# Editing an antibody against a HicB-like antitoxin

The target, a HicB-like antitoxin domain-containing protein from Eubacteriales: MSLKEYMELPYSMSIIPDTVEGGFTVIFPELPGCMTCGDTIEEAVEMAMDAKKCWLEDAIEMGKKIPLP

The starting antibody Fv: VH: QVQLQQSGAELVRPGTSVKISCKASGYLFQYQIYGWVKQRPGHGLEWIGDIYPYNGETNYNEKFKGKATLTADTSSSTAYMQLSSLTSEDSAVYFCATVSNAKEYWGQGTTLTVSS VL: DIQMTQSSSSFSVSLGDRTTITCKASEDISNKLAWFQQKPGNAPRLLISGASTLRTGVPSRFSGSGSGKDYTLSITSLQTEDVATYYCQQVYTEDSTFGGGTKLEIK

Predicted structure:
Amino acid sequence: MSLKEYMELPYSMSIIPDTVEGGFTVIFPELPGCMTCGDTIEEAVEMAMDAKKCWLEDAIEMGKKIPLP
Amino acid sequence: QVQLQQSGAELVRPGTSVKISCKASGYLFQYQIYGWVKQRPGHGLEWIGDIYPYNGETNYNEKFKGKATLTADTSSSTAYMQLSSLTSEDSAVYFCATVSNAKEYWGQGTTLTVSS
Amino acid sequence: DIQMTQSSSSFSVSLGDRTTITCKASEDISNKLAWFQQKPGNAPRLLISGASTLRTGVPSRFSGSGSGKDYTLSITSLQTEDVATYYCQQVYTEDSTFGGGTKLEIK
């Protein structure tokens, strides 16, 4: 399965307010260690799509098993 | 940035159990997988298993089923490995490790000595 | 179980020389191979993933090659900081396995 195909899969996203440092953290629970943050929800979500791409690229390069949603 | 701090060296007798800790610095402990590796002189490295604290899911190397039990405590940001029924074969350095945003982080290692 | 064999347990090389470390799998692992460096008293460091992909921050004098069952880590222009033990790891199966390690020493 290619990066393009993985990027189209419906992985869950959680948006978590950071009450200590402010802003928002976005994580993909099905992609462990895939996370980002931003000052606004919009910014954090935009950055999260790039983080998802980077996570999937690394997993493909390392030959790791990639979870399906 | 993630830092992993492991508990100190252990000297224990055969037949007992030990619990090694791996404390993570960071806000998002539960959303990373924590793996454990055994290293003995002359035997290289052996993967033991891993845990995803978010859902408690564990994966074990078949050789370590019944020997190792992996747990996690999100409130203290700490992953644990318990080793049971200790023998001299369990004497080793044990490492915890995780990956965050495609970068690996390792603990400093915990030396376990099982002596009669 | 897939066995990973590093035929040399140690050997000595001169500074500035090119050296290679080999790793043989008991089965075809489809390039699902990693190389680690470990210096005494330290945790392992991932150098190469996917048999040939150099990890960020790893000097370009390191390279990986191979396919099927046979894999090689190459170090060109050996430096003093490259004195270490090198492990291969197959990640083709969930019960991933490591080679026994190859220790590089300076002549």

Residues are numbered sequentially along each chain, not by an antibody numbering scheme. All structures and binding effects here are computed, not measured.

The site has two parts. The heavy chain covers the target's strand residues I16, T25, I27 and M35 and loop residues P29, P32 and G33, a largely nonpolar surface. The light chain meets a helix bearing D58 and E61, with G63 just beyond. Each variant is built on the working design, the best so far, and compared with it.

## 1. Heavy-chain L28P

Relative to the working design, heavy-chain L28P makes the predicted interaction neither stronger nor weaker. In CDR-H1, leucine rests on the target's T25 and M35. The more compact proline keeps only M35, while heavy-chain Y31 gains a contact with target P29. The T25 contact appears dispensable, and the working design stays.

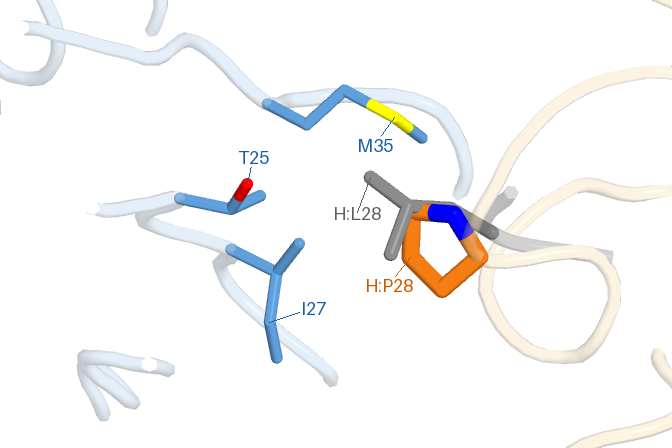
Heavy-chain L28P beside target T25, I27 and M35, with the old side chain gray, the new one orange and target residues blue. Dashes in these pictures mark polar contacts in a single prediction; the description keeps to bonds found in a majority of the models.

## 2. Heavy-chain L28F/Y31F and light-chain R55K

With heavy-chain L28F/Y31F and light-chain R55K, the modelled interaction is undisturbed. Heavy-chain F28 adds target I16 to leucine's contacts. F31 trades I16 for P29 but keeps I27 and the backbone hydrogen bond to G33, which needs no tyrosine hydroxyl. In CDR-L2, lysine loses arginine's salt bridge to target D58. Gains and losses may cancel, and none of these edits is kept.

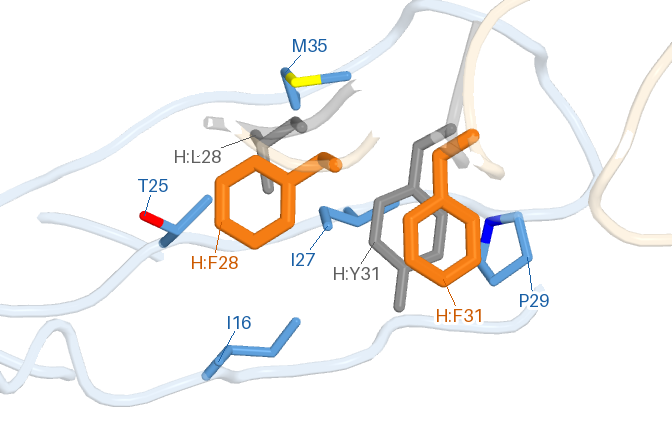
Heavy-chain L28F/Y31F with target I16, T25, I27, P29 and M35.

## 3. Heavy-chain Y52R

The heavy-chain Y52R variant is predicted to associate far less readily than the working design. This CDR-H2 tyrosine lies against the target's P29 and P32 and hydrogen-bonds to the P29 backbone. With arginine, no reliable bound arrangement emerges. Aromatic rings pack well on prolines, and a flexible, charged side chain is probably a poor substitute.

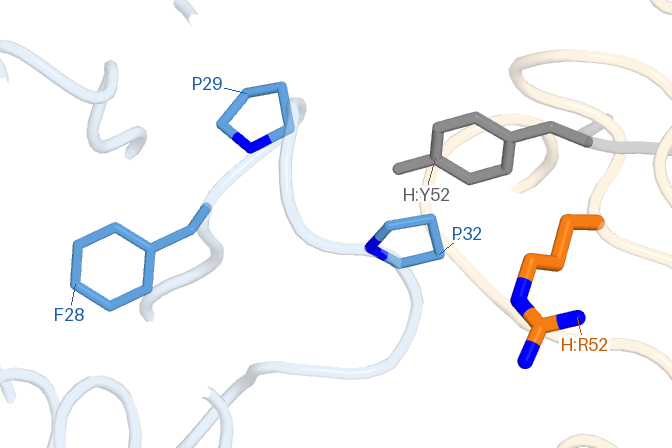
Heavy-chain Y52R near target F28, P29 and P32.

## 4. Heavy-chain Y27L

The change is heavy-chain Y27L, and the computed hold on the target is neither tighter nor looser. The CDR-H1 tyrosine only grazes target D18 and T25, and leucine makes no lasting contact. Heavy-chain Q32 also slips off target M35. Neither loss seems to matter much, and the working design stands.

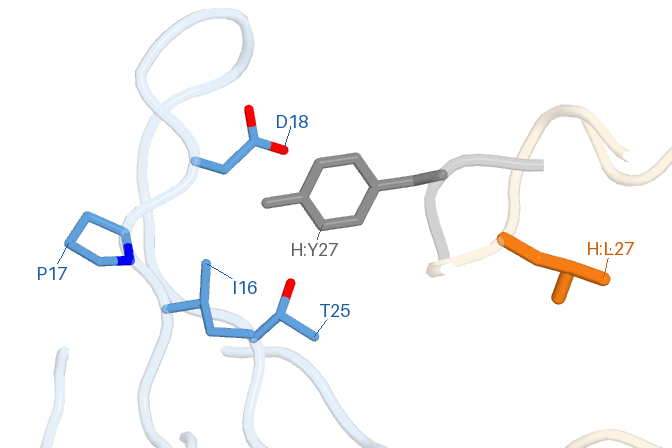
Heavy-chain Y27L near target I16, P17, D18 and T25.

## 5. Heavy-chain L28V/Y31M/Y52M/A102K

Relative to the working design, heavy-chain L28V/Y31M/Y52M/A102K makes the predicted interaction far weaker. The edits shorten the leucine on target T25 and M35, remove the rings on I27 and the prolines, and put a charge where alanine touched D58. No pose is dependable enough to read new contacts from. Losing heavy-chain Y52 is a plausible cause, but the four effects cannot be separated.

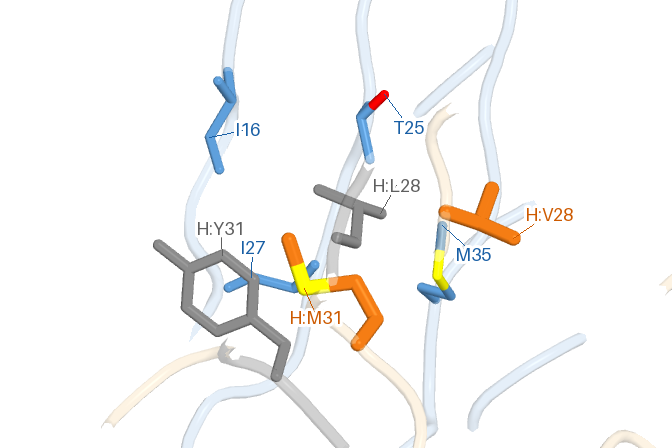
Heavy-chain L28V/Y31M with target I16, T25, I27 and M35.

## 6. Heavy-chain Y27T/Y52L and light-chain K32Q/S49Y

Due to heavy-chain Y27T/Y52L and light-chain K32Q/S49Y, the modelled interaction is severely undermined. The complex has no clear pose. Light-chain K32 had rested on target G63, and framework residue S49 had brushed E61 and M62, where tyrosine may be too bulky. Heavy-chain Y27 was marginal, whereas the change at Y52 again removes the ring from the target's prolines, which might suffice to explain the result.

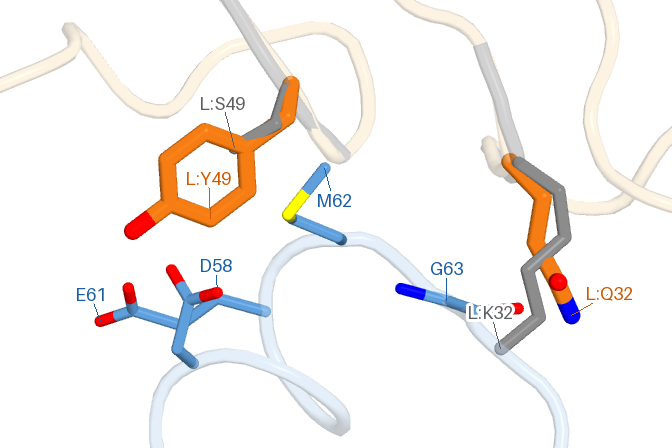
Light-chain K32Q/S49Y, laid onto the earlier design's pose, with target D58, E61, M62 and G63.

## 7. Heavy-chain A102L

The heavy-chain A102L variant is expected to associate far more readily than the working design. In CDR-H3, alanine touched target D58. Leucine instead packs against M35 and T36, and the antibody shifts. Heavy-chain Y27 and L28 reach target I16, and Y31 reaches P29. Heavy-chain L28 leaves M35, Y31 loses its backbone bond to G33, and light-chain T53 leaves E61.

The likely benefit is that leucine buries nonpolar surface beyond alanine's reach. This variant becomes the working design.

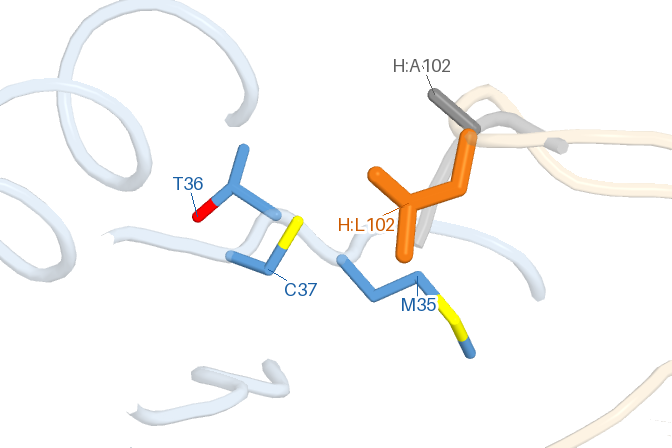
Heavy-chain A102L with target M35, T36 and C37, the old binder laid onto the new pose.

## 8. Heavy-chain Y27W/Y31H and light-chain Y92I

The change is heavy-chain Y27W/Y31H with light-chain Y92I, and the predicted hold is looser. Tryptophan keeps tyrosine's contacts with target I16 and D18, and isoleucine in CDR-L3 sits more firmly on M62. Heavy-chain H31 keeps I27 and P29, but both it and L28 lose I16. The smaller, more polar histidine may suit this greasy patch less well, though it is not tested alone.

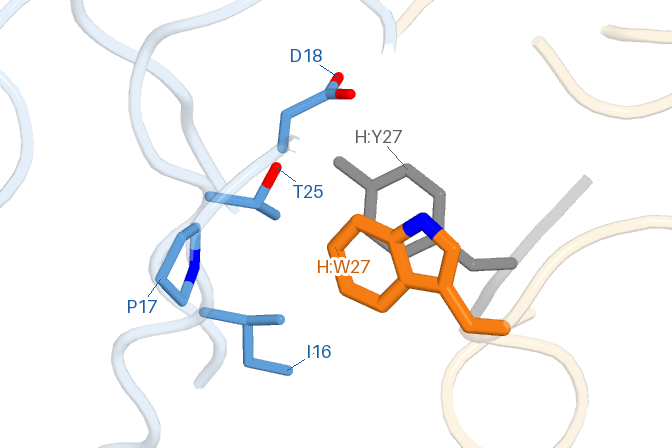
Heavy-chain Y27W with target I16, P17, D18 and T25.

## 9. Heavy-chain Y54F/L102V and light-chain S30D

Relative to the working design, heavy-chain Y54F/L102V with light-chain S30D makes the computed interaction weaker. Phenylalanine preserves the CDR-H2 contact with target P29. The shorter valine holds M35 but misses T36. In CDR-L1, aspartate replaces a serine that skimmed target E61, bringing two negative charges close. Lost packing, repulsion or both could be responsible.

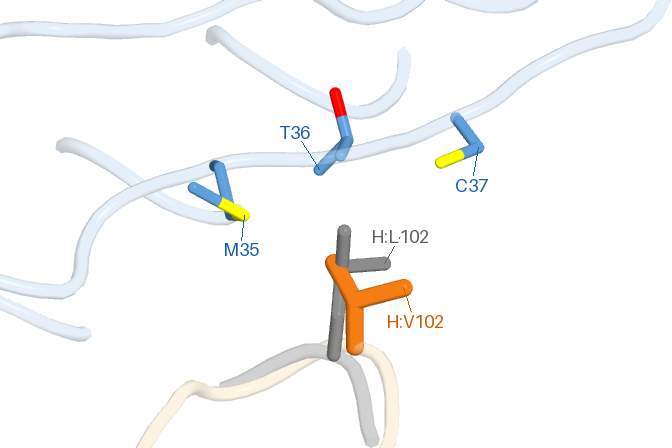
Heavy-chain L102V beside target M35, T36 and C37.

## 10. Heavy-chain L28F/Q32F/Y54R/L102P

Due to heavy-chain L28F/Q32F/Y54R/L102P, the predicted interaction is badly undermined. Locally, much looks favorable: F32 settles on target M35, R54 adds a hydrogen bond to the P29 backbone, and P102 touches C37 as well as M35 and T36. However, F28 loses T25, heavy-chain Y27 and Y31 lose I16, and Y52 stops packing on P29. Proline may also constrain CDR-H3 awkwardly. New contacts at edited positions do not guarantee a better interface.

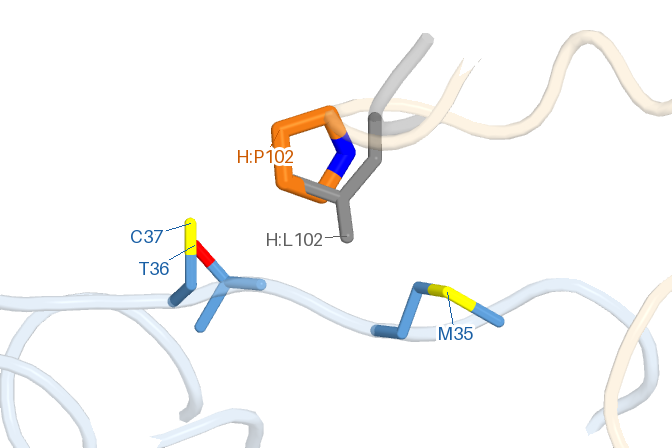
Heavy-chain L102P beside target M35, T36 and C37.

## 11. Heavy-chain Y27L/Y52K/Y54L/N101M

The heavy-chain Y27L/Y52K/Y54L/N101M variant is predicted to associate far less readily, and its placement on the target is uncertain. It removes the ring on target I16 and D18 and both rings on P29. In CDR-H3, N101 had hydrogen-bonded to the backbones of target G33 and M35, and methionine has no amide side chain to support that network. With Y52 also gone, the importance of N101 remains open.

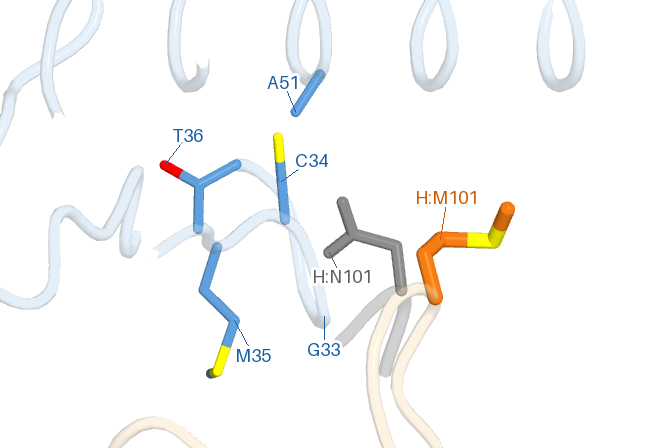
Heavy-chain N101M, laid onto the earlier design's pose, with target G33, C34, M35, T36 and A51.

## 12. Heavy-chain S100M

The change is heavy-chain S100M, and the modelled hold is neither tighter nor looser. Both serine and methionine contact target M35 from CDR-H3, but the pose moves. Heavy-chain Y27, L28 and Y31 all leave I16, while Y27 finds T25 and M35 and Y31 regains its backbone bond to G33. The exchange appears even, and the working design stays.

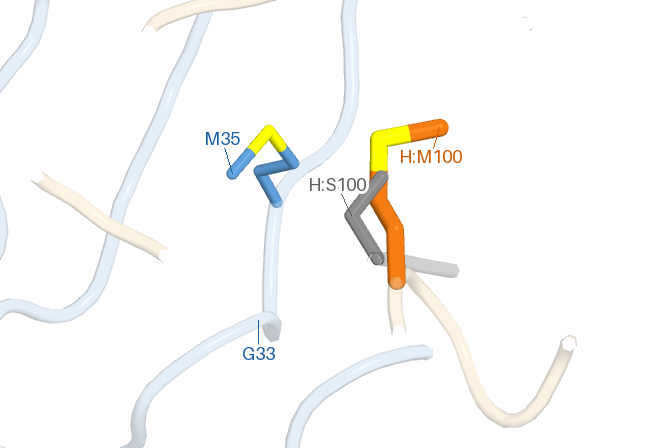
Heavy-chain S100M with target G33 and M35.

## 13. Heavy-chain Q32L/S100M and light-chain V91T/Y92G

Relative to the working design, heavy-chain Q32L/S100M with light-chain V91T/Y92G makes the predicted interaction stronger. Light-chain V91 had scarcely reached target M62. Threonine, similar in shape but bearing a hydroxyl, packs on M62 and hydrogen-bonds to its backbone. Light-chain G92 and heavy-chain L32 make only glancing contacts, and M100 stays on target M35.

As the pose shifts, heavy-chain L102 gains target C54 and D58, and Y31 recovers its bond to G33. Heavy-chain L28 and Y31 leave I16, and I33 leaves G33. S100M alone was neutral, so the gain probably needs the other edits, perhaps especially V91T. All four enter the working design.

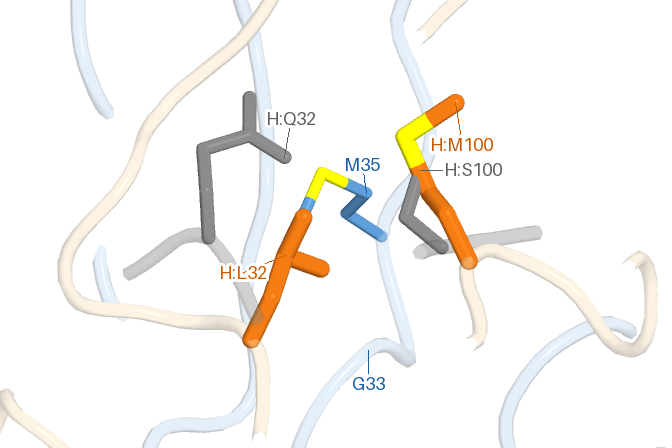
Heavy-chain Q32L/S100M with target G33 and M35.

## 14. Heavy-chain Y31L/Y52W/M100Y

Due to heavy-chain Y31L/Y52W/M100Y, the computed interaction is greatly undermined. No convincing pose remains. The edits take a ring off target I27 and P29, enlarge the ring on P29 and P32, and put a bulkier group by M35. Tryptophan cannot reproduce tyrosine's hydroxyl geometry, so being aromatic may not be enough at heavy-chain position 52, although the other edits could share the blame.

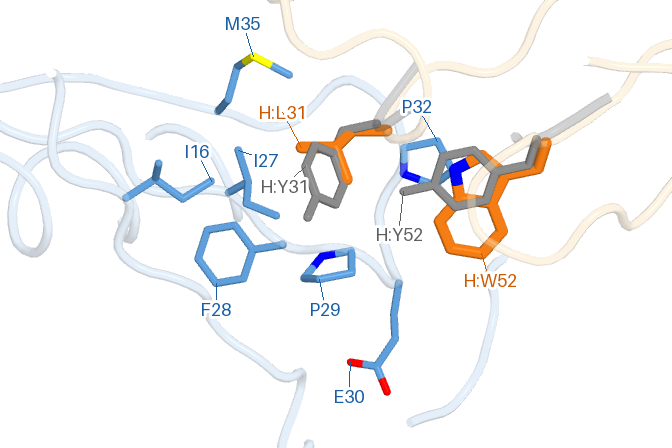
Heavy-chain Y31L/Y52W, laid onto the earlier design's pose, with target I16, I27, P29, P32 and M35.

## 15. Light-chain R55K

The light-chain R55K variant is expected to associate as readily as the working design. Here lysine keeps arginine's salt bridge with target D58, so either positive side chain seems to serve. The edit is not adopted.

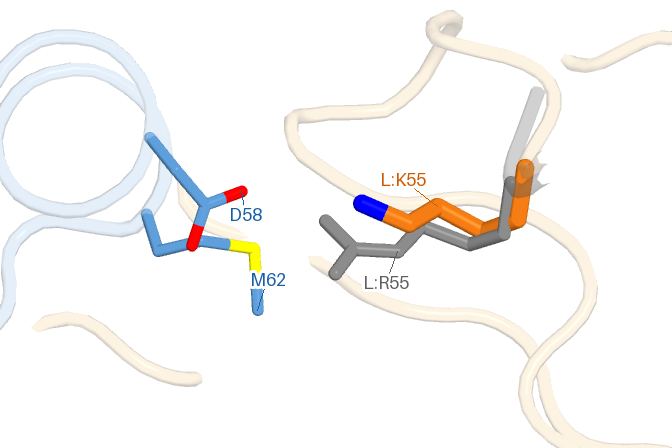
Light-chain R55K with target D58 and M62.

## 16. Heavy-chain V99D

The change is heavy-chain V99D, and the predicted hold is neither tighter nor looser. The CDR-H3 valine made only faint contact with target G33, whereas aspartate forms a salt bridge with K64. The cost of stripping water from the charges may offset their attraction. The working design is unchanged.

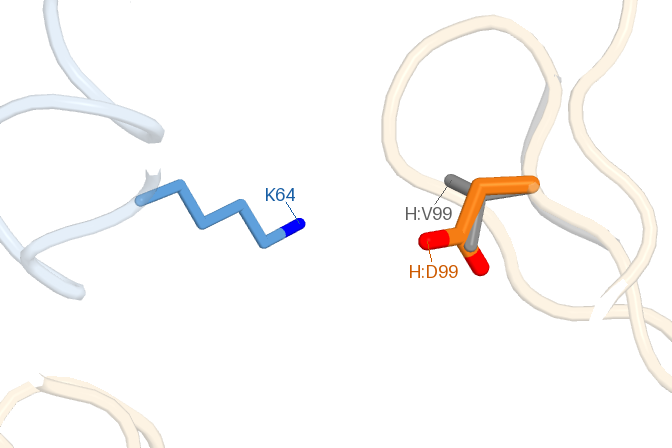
Heavy-chain V99D with target K64.

## 17. Heavy-chain I33L/E104D and light-chain R55K

Relative to the working design, heavy-chain I33L/E104D with light-chain R55K makes the modelled interaction stronger. In CDR-H1, L33 touches target P32 less than isoleucine did, and neither acid at heavy-chain position 104 has a steady target contact. Light-chain K55 keeps the D58 salt bridge, while T53 loses packing on E61. These contacts do not explain the gain, and R55K alone was neutral. All three edits are kept.

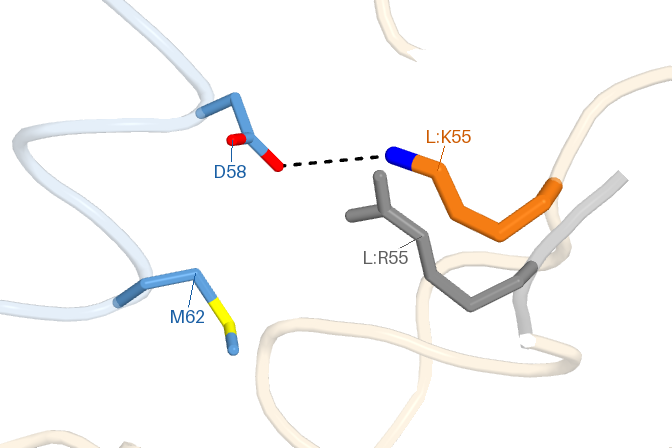
Light-chain R55K alongside target D58 and M62.

## The final design

Variant 17 is the best overall, with a confidently modelled interface and far better predicted binding than the start. It carries heavy-chain Q32L/I33L/S100M/A102L/E104D and light-chain R55K/V91T/Y92G.

Its sequence: VH: QVQLQQSGAELVRPGTSVKISCKASGYLFQYLLYGWVKQRPGHGLEWIGDIYPYNGETNYNEKFKGKATLTADTSSSTAYMQLSSLTSEDSAVYFCATVMNLKDYWGQGTTLTVSS VL: DIQMTQSSSSFSVSLGDRTTITCKASEDISNKLAWFQQKPGNAPRLLISGASTLKTGVPSRFSGSGSGKDYTLSITSLQTEDVATYYCQQTGTEDSTFGGGTKLEIK

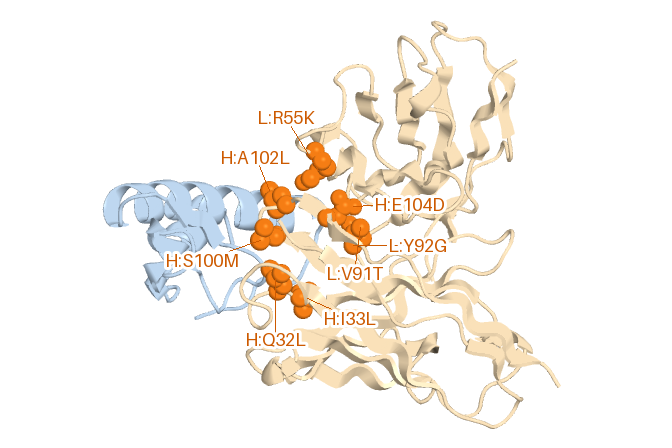
The final complex, with the target pale blue, the binder pale orange and side chains that differ from the start as orange spheres.

## What this target wants

The predictions favor tyrosine at heavy-chain 52, packed on target P29 and P32 and bonded to the P29 backbone. Every variant replacing it fares far worse, though only arginine is tested alone. They also favor leucine at heavy-chain 102, the one edit to give a large gain by itself, which first meets target M35 and T36 and finally lies on C54 and D58.

Around these, the favored design has an aromatic ring at heavy-chain 31 on target I27 and P29, another at 54 on P29, and nonpolar side chains at 28, 32 and 100 around M35. Heavy-chain N101 bonds to the backbones of G33 and M35. Heavy-chain 27 and 28 tolerate some variation.

At the target's helix, the favored light chain is polar. T91 bonds to the M62 backbone, S49 to D58 and E61, and T53 to E61, while K32 rests on M62 and G63. Lysine or arginine at 55 pairs with D58, though variant 2 suggests this bridge is not essential.

Above all, the predictions argue against replacing heavy-chain Y52. More tentatively, because the evidence comes from combined edits, they disfavor valine or proline at heavy-chain 102, a polar or non-aromatic side chain at heavy-chain 31, and a negative charge beside target E61.